Recognition of an Acyl Carrier Protein by a Helical Minibinder

The target was an acyl carrier protein from Actinomycetes: MTASPVSRTELRELIADVLDIETASLTDEVRFVEDLHVDSLIALELAVTLERRYQIKVEEAEVVGLHKLPDVYHLLDTKLASA

The starting design was a minibinder of 94 residues: SKREEEALIQQIKDLFVFLDRRLRKKEAEPGITEATRQEALRLRNQLVQAYAEFRQIVADAAARGESSIGLLEAFTSSPKFVNLVKDILNLVNQ

Here is the predicted structure of the unmutated complex.
């Protein structure tokens, strides 16, 4: 099996910074809206941050589907595979 | 053109991210008075509403097959939006 080009440790740290939370608090089970109260502006910052860091384009419809950390990882995996 | 529209949309998104981060930092500032914290929260709510308006402009234009440039320029130059940006900058720079 080949390793993903996206470091899960790095991604967790990046998202935790956007959300202004401790990295350890951001587990795979924590939900952005329900648990962390992410709103539209924080979601916008997350999208802009991911686009800049990974040199990808993130559509608004794709942001709506990001409910937890694994969703972000899967989005990135898909985007970078098609590059 | 389509490239001009995409660039404008990105510039406006960057502005929203910038203003929101400055407000969140101000809200969490050590030693902030309760009055200032409540004002930061009030302005952030207005910023959320402005972002919803921005999104609606883009979505409506796309649904009509039209460019959003003209309406976005009107939005960003409107007294309502300009005063909001000014109020935010005055608060976060005090």
């Amino acid at each position: 099996m080949t390793a993903s080009p996206v470091s899960r440790t790095e991604l967790r740290e990046l998202i935790a910074d956007v959300l202004d939370i401790e990295t350890a608090s951001l587990t795979d089970e924590v939900r952005f809206v329900e648990d962390l109260h992410v709103d539209s502006l924080i979601a916008l910052e997350l999208a802009v941050t991911l686009e800049r860091r990974y040199q990808i384009k993130v559509e608004e419809a794709e942001v709506v589907g990001l409910h937890k950390l694994p969703d972000v990882y899967h989005l990135l995996d898909t985007k970078l595979a098609s590059a | 053109s389509k490239r001009e529209e995409e660039a404008l949309i990105q510039q406006i998104k960057d502005l929203f991210v910038f203003l929101d981060r400055r407000l969140r930092k101000k809200e969490a500032e050590p030693g902030i008075t309760e009055a200032t914290r409540q004002e930061a929260l009030r302005l952030r709510n207005q910023l959320v509403q402005a972002y919803a308006e921005f999104r609606q402009i883009v979505a409506d234009a796309a649904a009509r097959g039209e460019s959003s440039i003209g309406l976005l320029e009107a939005f960003t130059s409107s007294p309502k939006f300009v005063n909001l940006v000014k109020d935010i900058l005055n608060l976060v720079n005090q």

The site on the target was a hydrophobic stretch of helix, formed by L41, L44 and V48, set among the acidic residues D39, E45 and E60. The binder faced it with its first two helices. All structures and binding outcomes described here came from prediction, and none was measured. Each variant was made from the incumbent, the best design at that point, and compared with it.

(1) K13N and V48W changed two binder residues that lay against the target's L44 and L41, respectively. The pair left the predicted hold on the target far looser, and the starting design remained the incumbent. The variant could not be placed reliably. Tryptophan may have crowded the interface, or asparagine may have been too short to cover the target's L44.

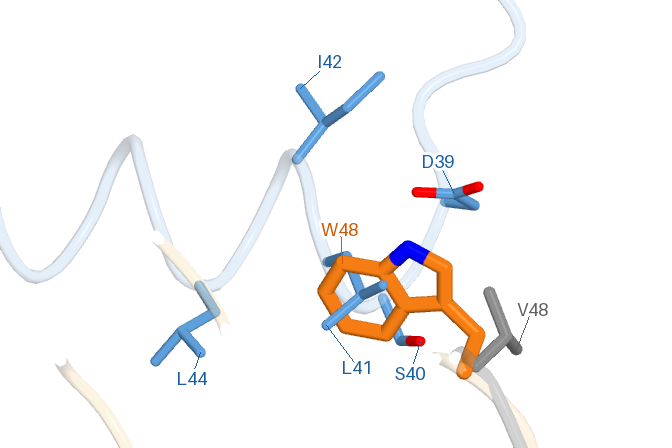
V48W near target D39, L41 and L44, with the old side chain in gray, the new one in orange and target residues in blue. Only one of the repeated predictions is pictured each time, with dashes for its possible hydrogen bonds; the description keeps to bonds found in a majority of the models.

(2) E27I altered a helix 1 residue without a steady target contact, while R55Q replaced a helix 2 arginine paired with the target's E60. The model indicated an interface of about the same strength, and the incumbent stayed. I27 made no steady contact either, and Q55 formed a hydrogen bond to E60. A neutral donor apparently could stand in for this salt bridge.

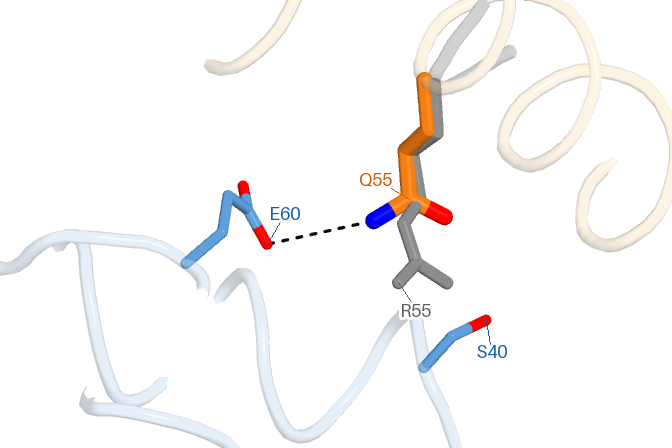
R55Q beside target S40 and E60.

(3) F16L and Y51M removed two aromatic rings from the binder. F16 had rested on the target's L41, and Y51 on its S40, L41 and L44. With both mutations, the design was expected to bind far worse and was set aside. No dependable arrangement of the complex emerged. The flexible replacements probably covered the leucines less well than rings did, although their separate effects were unknown.

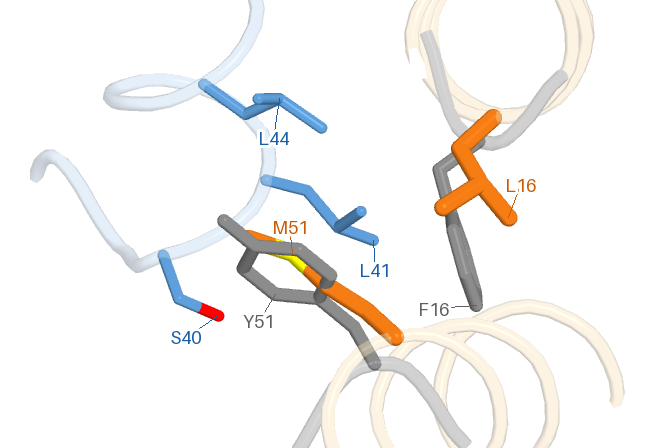
Y51M and F16L around target S40, L41 and L44.

(4) Q10Y and R24Y put two tyrosines on helix 1, where Q10 had grazed the target's V48 and E51 and R24 had formed a salt bridge with its E45. As modelled, the pair appeared to impair binding, and it was dropped. Y10 only brushed the target's E51 and K57, while Y24 packed against and hydrogen-bonded to the target's D20. Around the target's E45, binder R21 gained packing and binder D20 no longer lay close. These changes perhaps failed to repay the lost salt bridge.

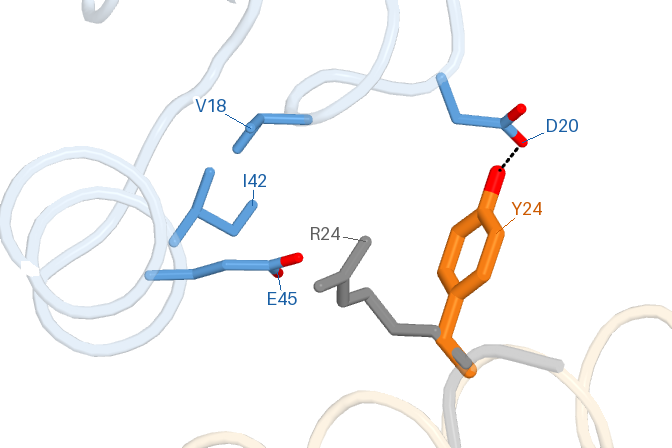
R24Y among target V18, D20, I42 and E45.

(5) V17I added a carbon to a helix 1 side chain nestled against the target's L44, E45 and V48. It tightened the predicted hold, and this variant became the incumbent. I17 kept the same neighbours, and binder R21 gained a hydrogen bond to the backbone of the target's D17. Isoleucine likely filled the space more completely while preserving the branched shape of valine.

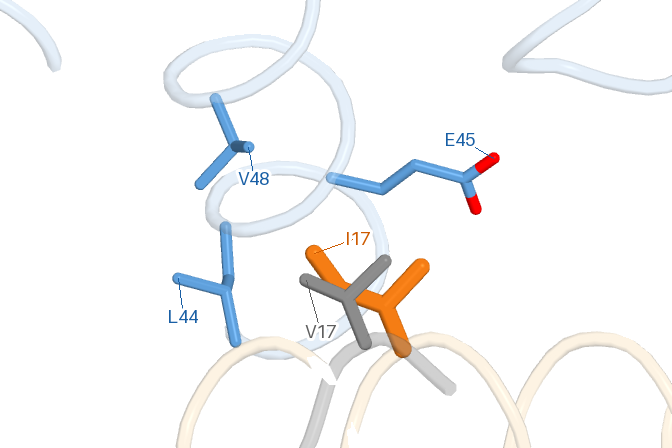
V17I against target L44, E45 and V48.

(6) R24K was combined with L47E. In the incumbent, binder R24 reached the target's V18 backbone, I42 and E45, and binder L47 touched its L41. The model judged the interface much weaker, so neither mutation was kept. K24 retained only the salt bridge to E45, E47 still lay on L41, and binder R21 lost its bonds to the target's D17. Plausible costs were a carboxylate against a hydrocarbon surface and the loss of arginine's broad hydrogen-bonding group.

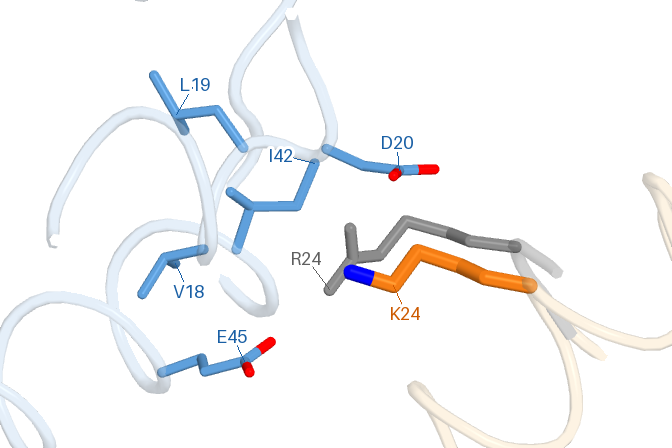
R24K near target V18, I42 and E45.

(7) E29D shortened a binder loop residue with no steady partner, and V48L enlarged a helix 2 residue resting on the target's L41. This design was predicted to bind better, and both mutations were carried forward. D29 remained unengaged, whereas L48 now touched the target's D39 as well as L41. Leucine's longer reach was the likelier cause, although it was not tested alone. The earlier tryptophan variant suggested a limit to the useful bulk here.

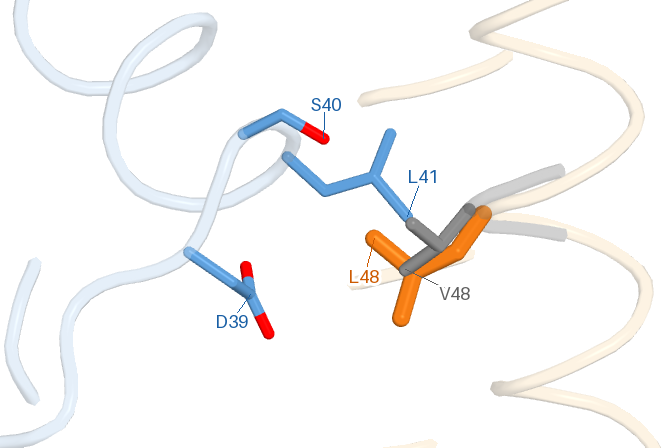
V48L beside target D39, S40 and L41.

(8) D20W replaced a binder aspartate on helix 1 that touched the target's L41 and sat near the like charge of its E45. In the model, the mutation severely impaired binding, and the incumbent stood. The binder found no convincing position. Any relief of charge repulsion was presumably outweighed by the difficulty of fitting an indole ring into the middle of the interface.

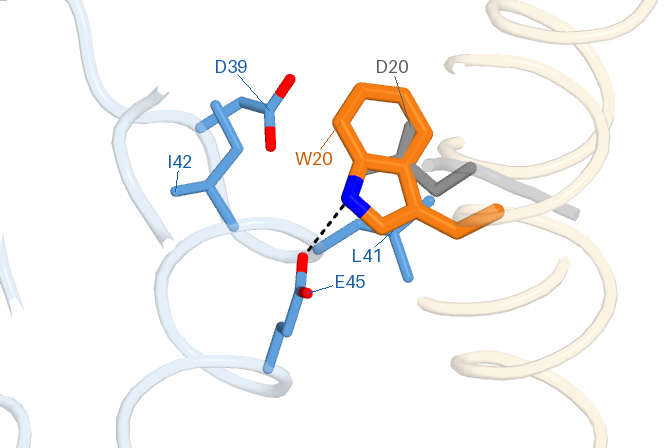
D20W near target L41, I42 and E45.

(9) Y51R exchanged the helix 2 tyrosine covering the target's S40, L41 and L44 for arginine. The computed hold became far looser, and tyrosine was retained. No reliable contacts could be assigned. Despite the site's acidic border, this patch seemed to call for a flat, largely nonpolar ring, a reading consistent with the earlier methionine variant.

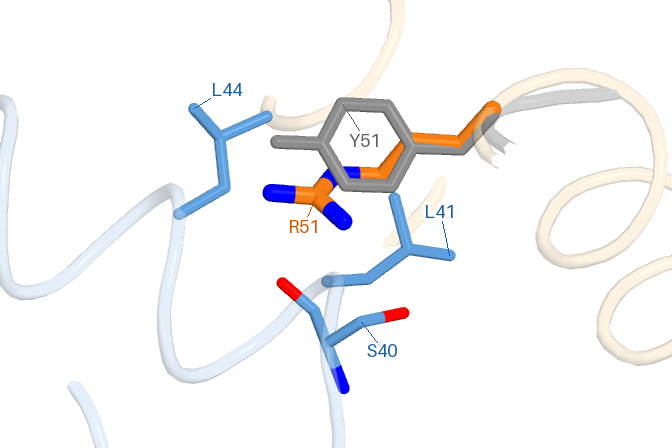
Y51R with target S40, L41 and L44.

(10) F16V and R44N shortened the binder's ring on target L41 and its arginine paired with target D39. The model indicated a greatly weakened interface, and the variant was discarded. V16 touched the target's L44 instead, while N44 only skimmed D39 and L41. Lost cover of the leucine, the broken salt bridge, or both could have been responsible.

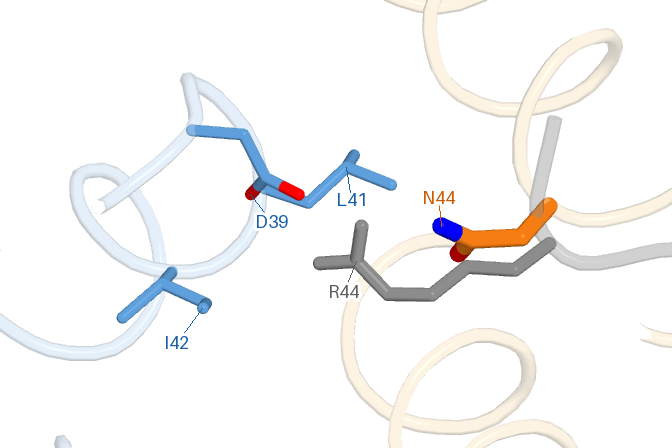
R44N near target D39, L41 and I42.

(11) R21A and R24E removed both helix 1 arginines that paired with the target's E45. R21 had also bonded to the target's D17, and R24 had contacted its V18 and I42. The resulting design was expected to bind far worse and was not adopted. It had no well-defined placement. Removing positive charge while adding a carboxylate probably turned attraction to this acidic patch into repulsion.

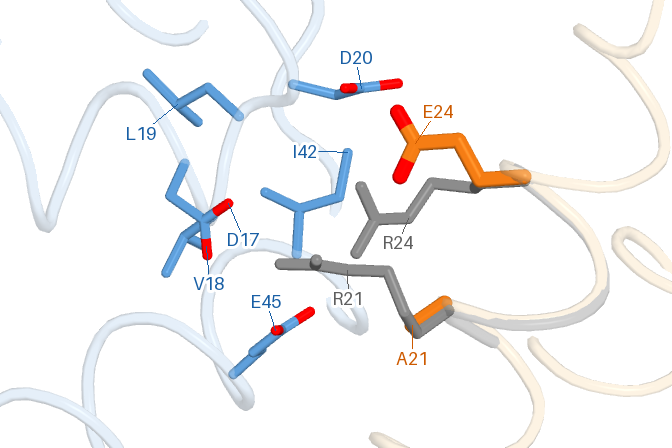
R24E and R21A near target D17, V18, I42 and E45.

(12) I17F enlarged the binder residue lying on the target's L44, E45 and V48, while R21V removed the arginine linking its D17 and E45. Together they appeared to impair modelled binding severely, leaving the incumbent in place. The geometry of the complex was uncertain. Phenylalanine may have overfilled the space that suited isoleucine, but the lost salt bridges could equally have explained the result.

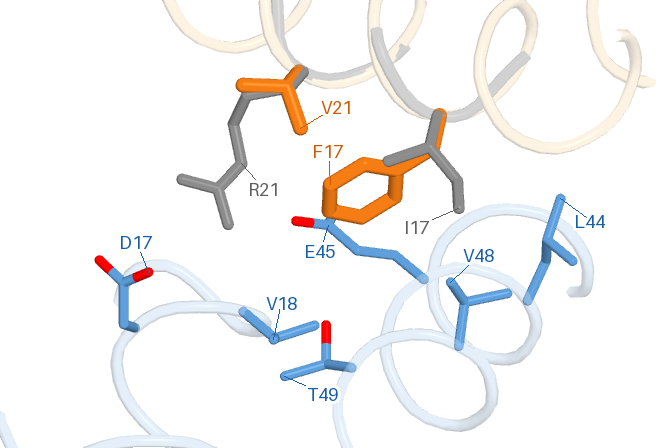
I17F and R21V with target D17, L44, E45 and V48.

(13) R44V, on its own, replaced the helix 2 arginine paired with the target's D39. It left the predicted hold much looser and was rejected. V44 had no steady contact, and across the interface binder R21 lost its bonds to the target's D17, while binder R24 lost its hydrogen bond to the target's V18. The salt bridge to D39 therefore seemed to help seat both binder helices.

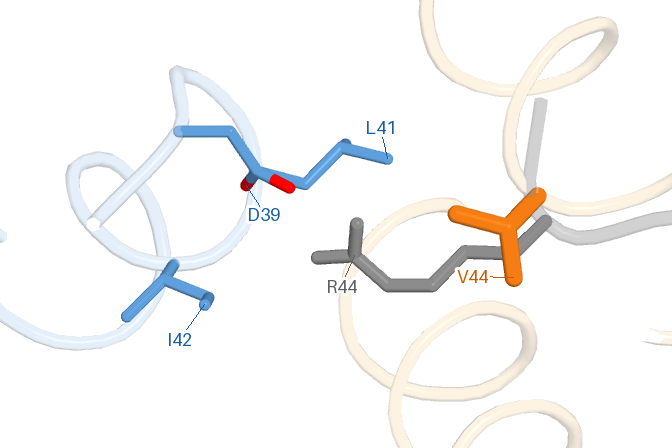
R44V beside target D39, L41 and I42.

(14) R21Y and R55E replaced the binder arginine serving the target's D17 and E45 and the one serving its E60. According to the model, the interface weakened greatly, and the incumbent was unchanged. No trustworthy bound structure was obtained. Tyrosine could not supply the missing positive charge, and E55, unlike the glutamine tolerated earlier, may have repelled E60.

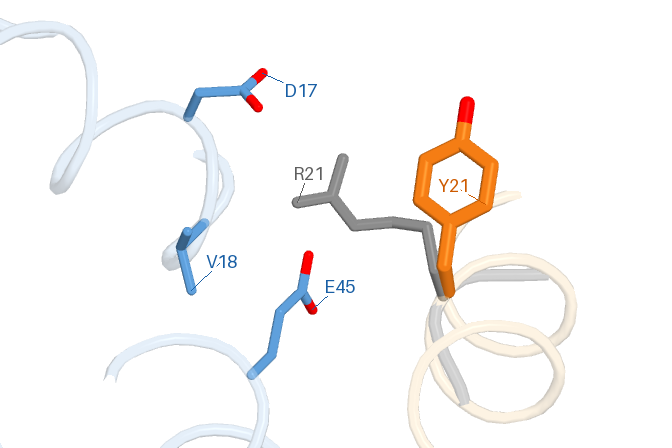
R21Y near target D17, V18 and E45.

(15) L23A in helix 1 and V82Q in helix 4 changed binder residues that had no steady contact with the target. With both, the design was predicted to bind far better, and it became the incumbent. Neither new residue engaged the target, so the contacts did not explain the gain. A change in how the binder's own helices packed was one possibility.

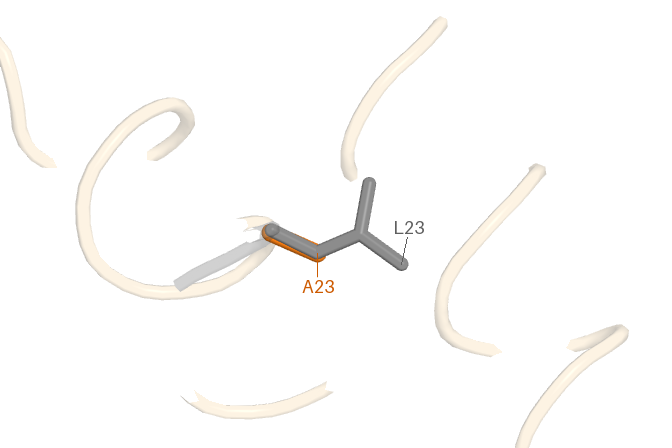
L23A in the binder, with no target residue near enough to be drawn.

(16) R24V removed the binder arginine that reached the target's V18, I42 and E45, and L47R placed an arginine where leucine had met the target's L41. The modelled pair sharply impaired binding and was not retained. The variant could not be positioned with confidence. Net charge was unchanged, which suggested that the location of each charge mattered. Like the earlier glutamate, arginine at binder position 47 may have been a poor partner for L41.

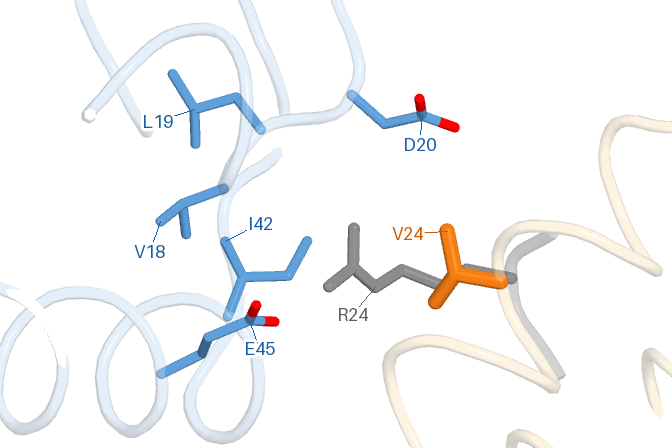
R24V among target V18, D20, I42 and E45.

The best design overall was variant 15, which carried V17I, L23A, E29D, V48L and V82Q: SKREEEALIQQIKDLFIFLDRRARKKEADPGITEATRQEALRLRNQLLQAYAEFRQIVADAAARGESSIGLLEAFTSSPKFQNLVKDILNLVNQ

Its interface was modelled with confidence, and it was predicted to bind far better than the starting design.

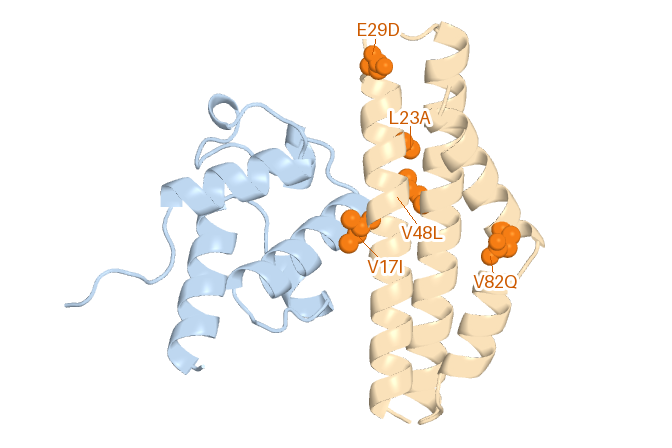
The final complex, with the target in pale blue, the binder in pale orange and side chains that differ from the start as orange spheres.

Against this target, the predictions favored a closely fitted hydrophobic centre bordered by positive charge. Binder F16, L47, L48 and Y51 surrounded the target's L41, while I17, Y51 and the long side chain of K13 covered its L44. Single mutations supported isoleucine at binder position 17 and tyrosine at 51. The case for a ring at 16 and leucines at 47 and 48 rested on paired mutations, as did the unexplained benefit of A23 with Q82.

At the border, the predictions favored binder arginines at 44 for the target's D39, at 21 for its D17 and E45, and at 24 for its E45 and V18 backbone, although only position 44 was tested alone. Position 55 tolerated a neutral hydrogen-bond donor. The final model also paired binder D14 with target R52 and binder K25 with target D20, neither of which was probed. The changes to avoid, on these predictions, were stripping the central rings or the arginines at 21, 24 and 44, placing charge at 47 or 51, adding acids opposite the acidic border, and putting bulky aromatics at binder positions 17, 20 or 48.